# Antibody edits against an acidic and hydrophobic site on cytidine deaminase

This site on cytidine deaminase mixes two kinds of chemistry. A valine-rich strand offers nonpolar surface and backbone hydrogen bonds, while the surrounding helices and loops carry aspartates and glutamates that are costly to bury without polar partners.

Target sequence: MDKRELMIVAEKAKEMAYAPYSNFKVGAALLAKDGVVFTGCNVENASYGATCCAERVAIFKAVSDGYKDFEAIAISGGKKFTYPCGICRQVLVEFNPDMRVIIGESNGELKEYKASELLPEFFGPKELK

Starting antibody Fv: VH: QVQLVQSGAEVKKPGSSVKVSCKASGGSFKLRPISWVRQAPGQGLEWMGGIIGLTDKPNYAQKFQGRVTITADESSAYMELSSLRSEDTAVYYCATMENIPERPGLAYWGQGTLVTVSS VL: DIQMTQSPSTLSASVGDRVTITCRASQNIIHHLAWYQQKPGKAPNLLIYKASLLDTGVPSRFSGSGSGTEFTLTISSLQPDDLATYYCQQLRIPYTFGQGTKVEVK

All structures and binding effects here were predicted by computation, not measured in experiments. H: and L: mark the antibody's heavy and light chains, each numbered sequentially, and unprefixed residues belong to the target. Each variant was made from, and compared with, the best design so far.

## H:Thr55→Ser, H:Asn99→Thr, L:Ile93→Leu

H:Thr55 (CDR-H2) rested against Glu71, H:Asn99 (CDR-H3) hydrogen-bonded to the Gly35 and Val37 backbone, and L:Ile93 (CDR-L3) lay against Lys33 and Asp34. For this variant, binding was expected to be stronger than the starting design's, and all three edits were kept.

H:Ser55 only grazed Glu71, H:Thr99 lost both hydrogen bonds, and L:Leu93 retained just Asp34. Elsewhere, H:Leu31 reached Met1, H:Ile52 reached Lys33 and H:Met97 reached Val36, so the benefit may have been indirect.

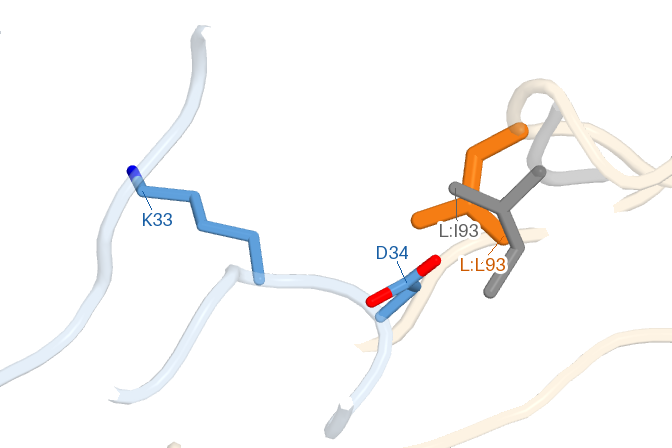
L:Ile93→Leu beside Lys33 and Asp34, with the old side chain gray, the new one orange and target residues blue. These views use one predicted model apiece and draw its polar contacts as dashes; only those that persist from model to model count as bonds in the text.

## H:Leu54→Ile, L:Ile30→Leu, L:Tyr95→Gly

The old residues made only glancing contacts: H:Leu54 (CDR-H2) with Lys3 and Arg100, L:Ile30 (CDR-L1) with Gly66, and L:Tyr95 (CDR-L3) with Asp34. The combination was a large predicted loss for binding.

No reliable pose emerged, which such light contacts did not explain. Replacing a tyrosine with glycine may have deprived the loops of support.

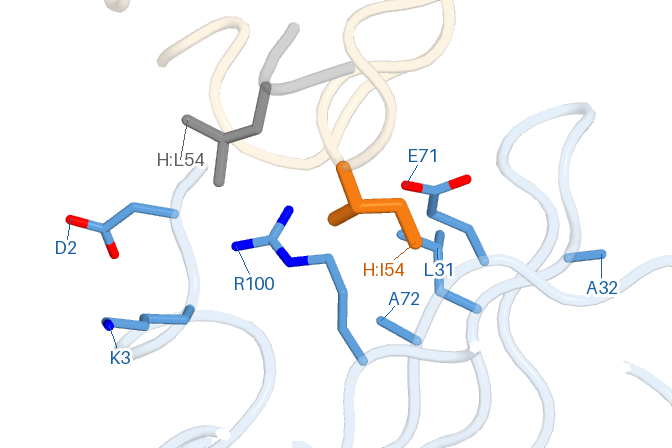
H:Leu54→Ile near Lys3, Leu31 and Arg100, overlaid on the earlier pose.

## H:Leu31→Asn, H:Met97→Arg

H:Leu31 (CDR-H1) packed against Met1, Asp2 and Leu6 and shared a backbone hydrogen bond with Met1. H:Met97 (CDR-H3) covered Gly35 and Val36. This pair was flagged as probably much looser in the model.

The antibody could not be placed with confidence. Both edits put polar groups against largely nonpolar surface, probably with little to replace the water they would shed.

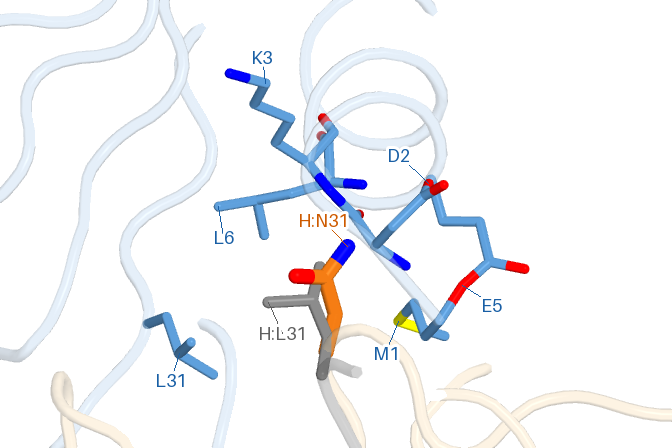
H:Leu31→Asn near Met1, Asp2 and Leu6, overlaid on the earlier pose.

## H:Ser28→Ala, H:Ser55→His, H:Glu102→Leu

H:Ser28 (CDR-H1) brushed Met1, and H:Ser55 brushed Glu71. H:Glu102 (CDR-H3) had a backbone hydrogen bond with Val37, contact with Phe38 and a salt bridge with Lys61, but sat near the like charge of Asp65. Predicted target engagement was sharply reduced.

The pose became uncertain. Leucine removed the repulsion along with the salt bridge, possibly a poor trade, though either other edit could have contributed.

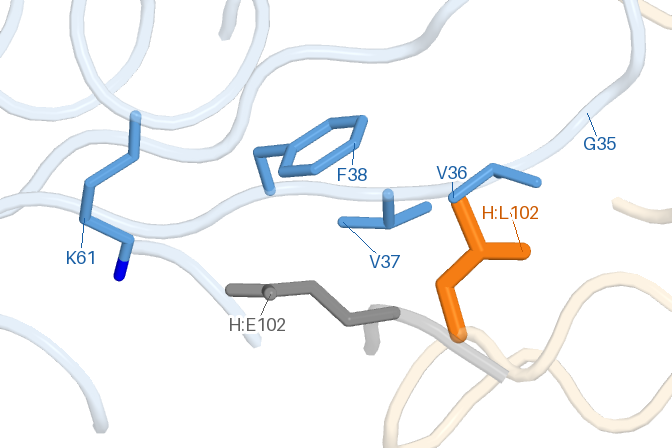
H:Glu102→Leu near Val37, Phe38 and Lys61, overlaid on the earlier pose.

## H:Lys30→Arg, H:Leu31→Val, L:Tyr95→Met

H:Lys30 (CDR-H1) lay against Asp2, H:Leu31 contacted Met1, Asp2 and Leu6, and L:Tyr95 skimmed Asp34. Binding was expected to be far weaker.

H:Arg30 moved to Glu5, and H:Val31 touched Glu5 and Leu6 without the bond to Met1. L:Met95 still skimmed Asp34, and H:Leu54 gained Asp2. Since asparagine and valine both appeared in losing variants, H:31 may have needed leucine's reach as well as its hydrophobicity.

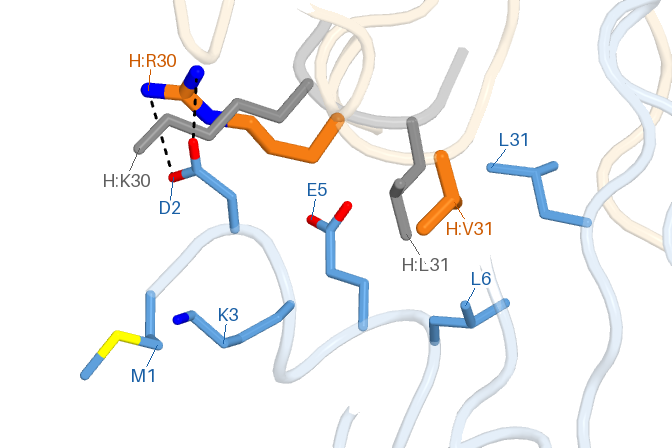
H:Leu31→Val and H:Lys30→Arg beside Met1, Asp2, Glu5 and Leu6.

## H:Phe29→Trp, L:Leu93→Ala

H:Phe29 (CDR-H1) had no consistent target contact, while L:Leu93 leaned on Asp34. The edits were a heavy loss for computed binding.

No dependable pose was found. Alanine offered less surface to Asp34, and tryptophan may have distorted CDR-H1, where this phenylalanine usually points inward.

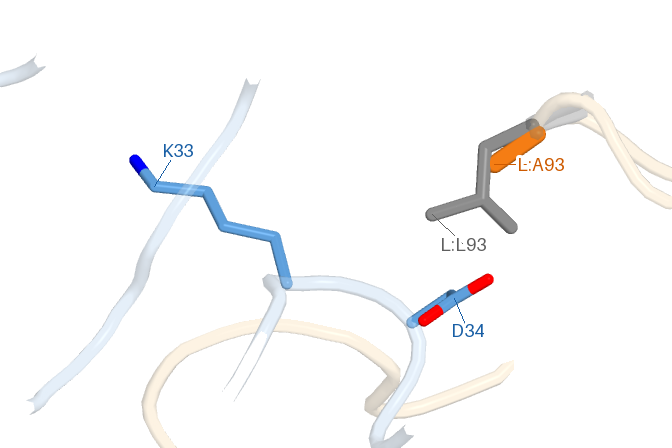
L:Leu93→Ala near Lys33 and Asp34, overlaid on the earlier pose.

## H:Lys30→His, H:Met97→Ser, L:His32→Lys

H:Lys30 touched Asp2, and H:Met97 touched Gly35 and Val36. L:His32 (CDR-L1) hydrogen-bonded to the Asp65 backbone and sat against Gly66 and Tyr67. The model marked this variant as probably far looser.

It gave no trustworthy pose. Lysine might suit an acidic neighborhood, but it lacked histidine's flat ring for packing, and serine probably left Val36 less covered.

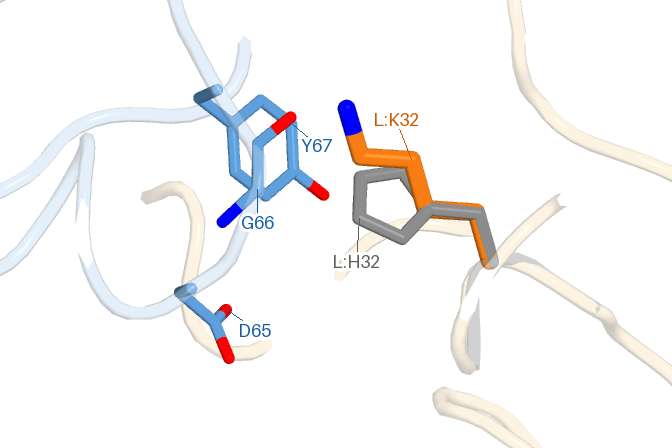
L:His32→Lys near Asp65, Gly66 and Tyr67, overlaid on the earlier pose.

## H:Ser28→Asn, H:Pro33→Ile, H:Pro104→Leu

H:Ser28 grazed Met1, H:Pro33 (CDR-H1) rested on Gly35, and H:Pro104 (CDR-H3) lightly touched Val36 and Tyr67. Predicted engagement improved, and this became the best design so far.

The pose shifted, leaving H:Asn28 just touching Glu5, H:Ile33 on Gly35 and H:Leu104 brushing Tyr67. H:Leu31 traded Met1 for Val9, H:Thr99 replaced H:Met97 on Val36, and H:Ile52 left Lys33. H:Leu54 gained a backbone hydrogen bond with Asp2. Removing two prolines may have let the loops settle into a better fit.

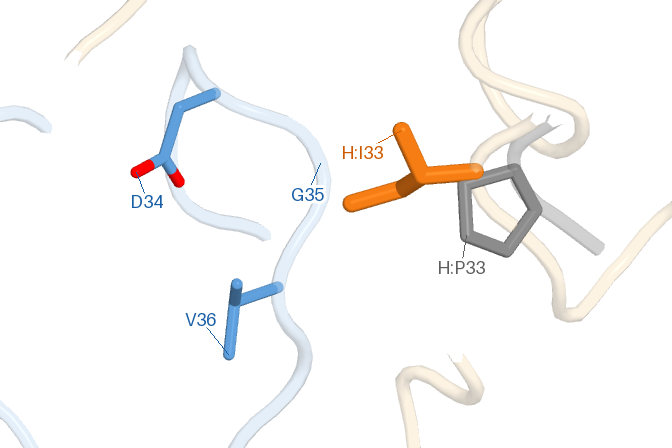
H:Pro33→Ile near Asp34, Gly35 and Val36, with the old binder overlaid on the new pose.

## H:Asn28→Tyr, H:Ile33→Thr, H:Glu102→Phe

H:Asn28 skimmed Glu5, H:Ile33 covered Gly35, and H:Glu102 lay against Val36 and Phe38, close to Asp65. Binding was expected to be much weaker.

H:Phe102 contacted Val36 and Tyr67, but H:Tyr28 and H:Thr33 had no lasting contacts, and H:Leu31 lost Val9. A loosened CDR-H1 plausibly outweighed any relief of charge repulsion.

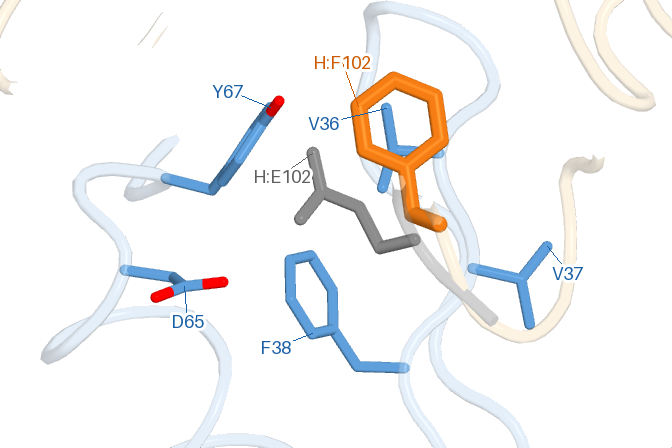
H:Glu102→Phe among Val36, Phe38, Asp65 and Tyr67.

## H:Ile52→Lys, H:Ile100→Leu

H:Ile52 (CDR-H2) sat on Asp34 and Gly35, and H:Ile100 (CDR-H3) on Val9 and Val37. Together the edits were a large predicted loss.

H:Lys52 kept its predecessor's contacts, hydrogen-bonded to the Lys33 backbone and formed a salt bridge with Glu71. H:Leu100 lost Val9, and H:Glu102 lost Val36. The new polar bonds may not have repaid the cost of partly burying a charge.

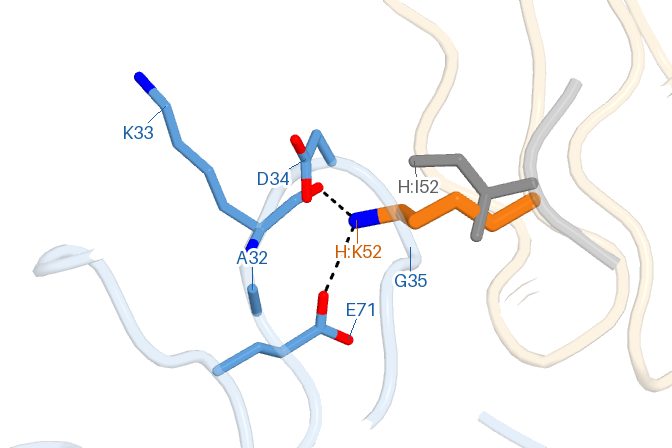
H:Ile52→Lys beside Lys33, Asp34, Gly35 and Glu71.

## H:Arg32→Leu, H:Ile100→Thr

H:Arg32 (CDR-H1) made no regular target contact, and H:Ile100 packed against Val9 and Val37. The pair was flagged as probably tighter in the model, and both edits were carried forward.

H:Leu32 also stayed off the target, and H:Thr100 only brushed Val36 and Val37. H:Thr99 exchanged its Val36 contact for a backbone hydrogen bond with Val37, H:Ile33 gained Val36, and H:Lys30 gained Asp2, while H:Glu102 left Val36 and Phe38. The smaller threonine may have let CDR-H3 pair with the strand, although the edits were never separated.

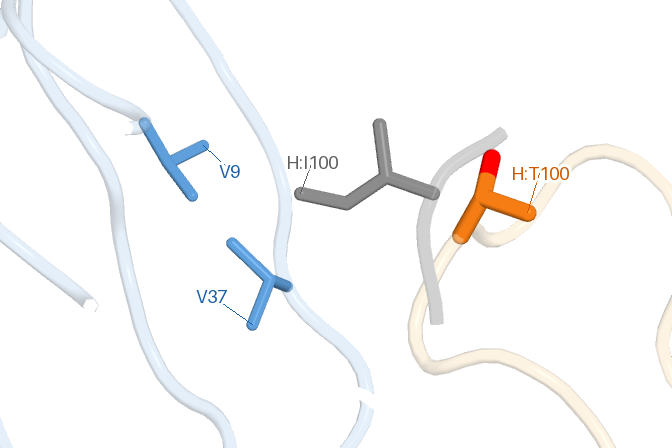
H:Ile100→Thr near Val9 and Val37.

## H:Asn28→Lys, H:Thr100→Arg, L:Lys50→Tyr

H:Asn28 now hydrogen-bonded to Glu5, H:Thr100 grazed Val36 and Val37, and L:Lys50 (CDR-L2) formed a salt bridge with Asp65. Modelled engagement fell steeply.

H:Lys28 made a salt bridge with Glu5, L:Tyr50 hydrogen-bonded to and packed against Asp65, and H:Arg100 scarcely touched Val36. Losing the charge pair at Asp65 or placing arginine beside the valines could have been responsible.

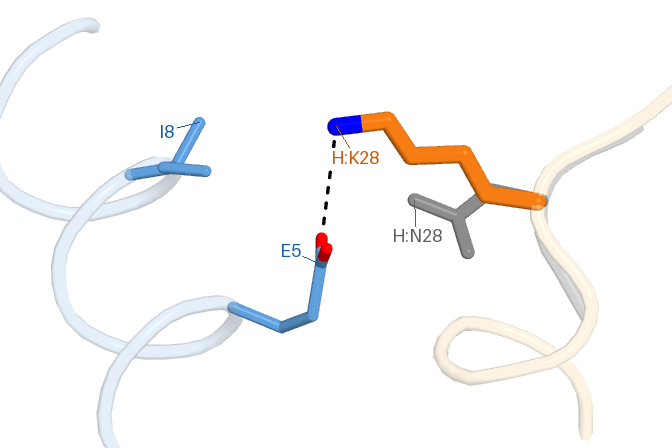
H:Asn28→Lys near Glu5 and Ile8.

## H:Lys57→His, H:Thr99→Tyr, L:His31→Asn

H:Lys57 (CDR-H2) formed a salt bridge with Glu71, H:Thr99 packed against and backbone-bonded to Val37, and L:His31 (CDR-L1) lay against Asp65 and hydrogen-bonded to it. Binding was expected to be weaker.

H:Tyr99 kept the Val37 bond and reached Val9, which H:Leu31 lost. H:His57 and L:Asn31 hardly touched their acidic partners, though L:His32 gained packing and a hydrogen bond with Asp65. The weakened polar contacts were a likely cause.

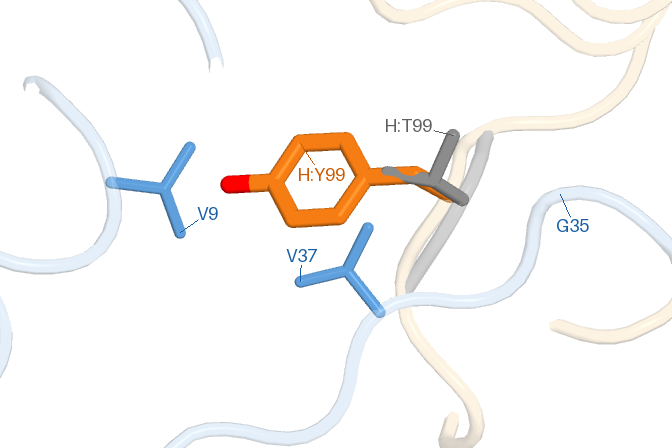
H:Thr99→Tyr beside Val9, Gly35 and Val37.

## H:Ile33→Pro, H:Leu104→Tyr

H:Ile33 covered Gly35 and Val36, and H:Leu104 lay against Val36 and Tyr67. This variant was a major loss for predicted binding.

The pose moved. H:Tyr104 kept both partners, but H:Pro33 reached only Gly35, H:Ile52 left Asp34 and Gly35, and H:Leu31 left Val9. New contacts from H:Leu54 to Asp2 and Arg100 and from H:Pro101 to Val37 apparently did not compensate. As with threonine earlier, a smaller residue at H:33 accompanied poorer packing.

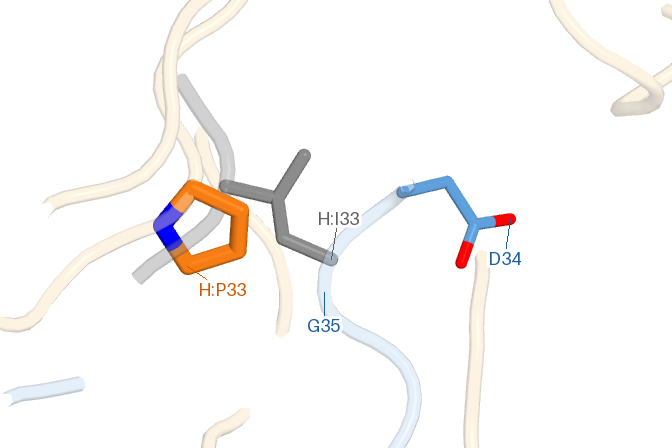
H:Ile33→Pro near Asp34 and Gly35, with the old binder overlaid on the new pose.

## H:Ile34→Phe, L:Leu53→Ile

Neither H:Ile34 (CDR-H1) nor L:Leu53 (CDR-L2) had a persistent target contact. The model found this variant probably indistinguishable from the best design so far, and it was not adopted.

Both replacements stayed off the target, which likely explained the lack of effect.

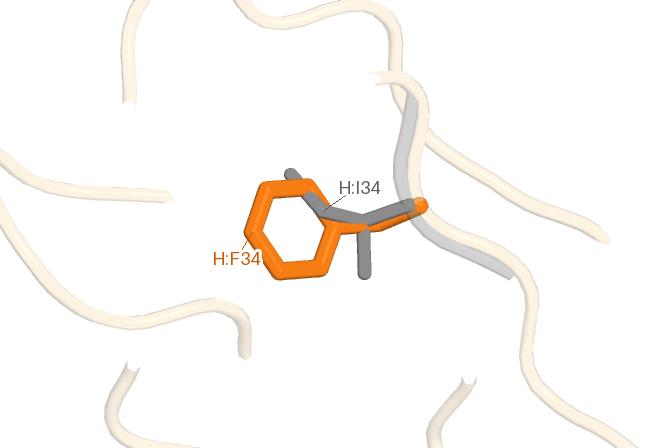
H:Ile34→Phe, with no target residue close enough to be drawn.

## What the predictions favored

The best design overall was the H:Arg32→Leu, H:Ile100→Thr variant, which also carried H:Ser28→Asn, H:Pro33→Ile, H:Thr55→Ser, H:Asn99→Thr, H:Pro104→Leu and L:Ile93→Leu. It had a confidently modelled interface and far better predicted binding than the starting design.

Final antibody Fv: VH: QVQLVQSGAEVKKPGSSVKVSCKASGGNFKLLIISWVRQAPGQGLEWMGGIIGLSDKPNYAQKFQGRVTITADESSAYMELSSLRSEDTAVYYCATMETTPERLGLAYWGQGTLVTVSS VL: DIQMTQSPSTLSASVGDRVTITCRASQNIIHHLAWYQQKPGKAPNLLIYKASLLDTGVPSRFSGSGSGTEFTLTISSLQPDDLATYYCQQLRLPYTFGQGTKVEVK

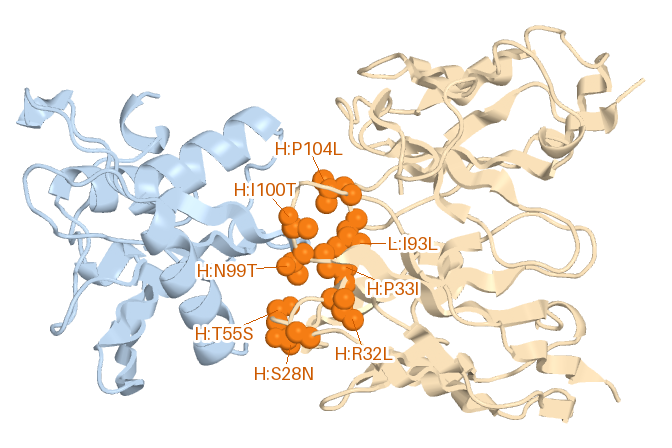
The final complex, with the target pale blue, the binder pale orange and side chains that differ from the start as orange spheres.

Because edits always came in groups, preferences at single positions remained inferences. The predictions favored aliphatic cover over the center: H:Leu31 on Val9, H:Ile33 and H:Ile52 across Asp34 to Val36, and H:Pro101 and H:Leu104 on Val36, Phe38 and Tyr67. H:Leu54 on Glu5 and Leu31, and L:Leu93 on Asp34, extended it. Backbone hydrogen bonds joined H:Thr99 to Val37 and H:Leu54 to Asp2, with a small side chain favored at H:100.

Around the acidic rim, the predictions favored hydrogen-bond donors and positive charges: H:Asn28 and H:Lys30 by Glu5 and Asp2, H:Lys57 at Glu71, L:His31, L:His32 and L:Lys50 at Asp65, and L:Arg92 at the Gly66 backbone. They disfavored variants that brought charge into the nonpolar center, shortened the side chains at H:31 or H:33, or gave up the rim's salt bridges, even when new contacts formed elsewhere.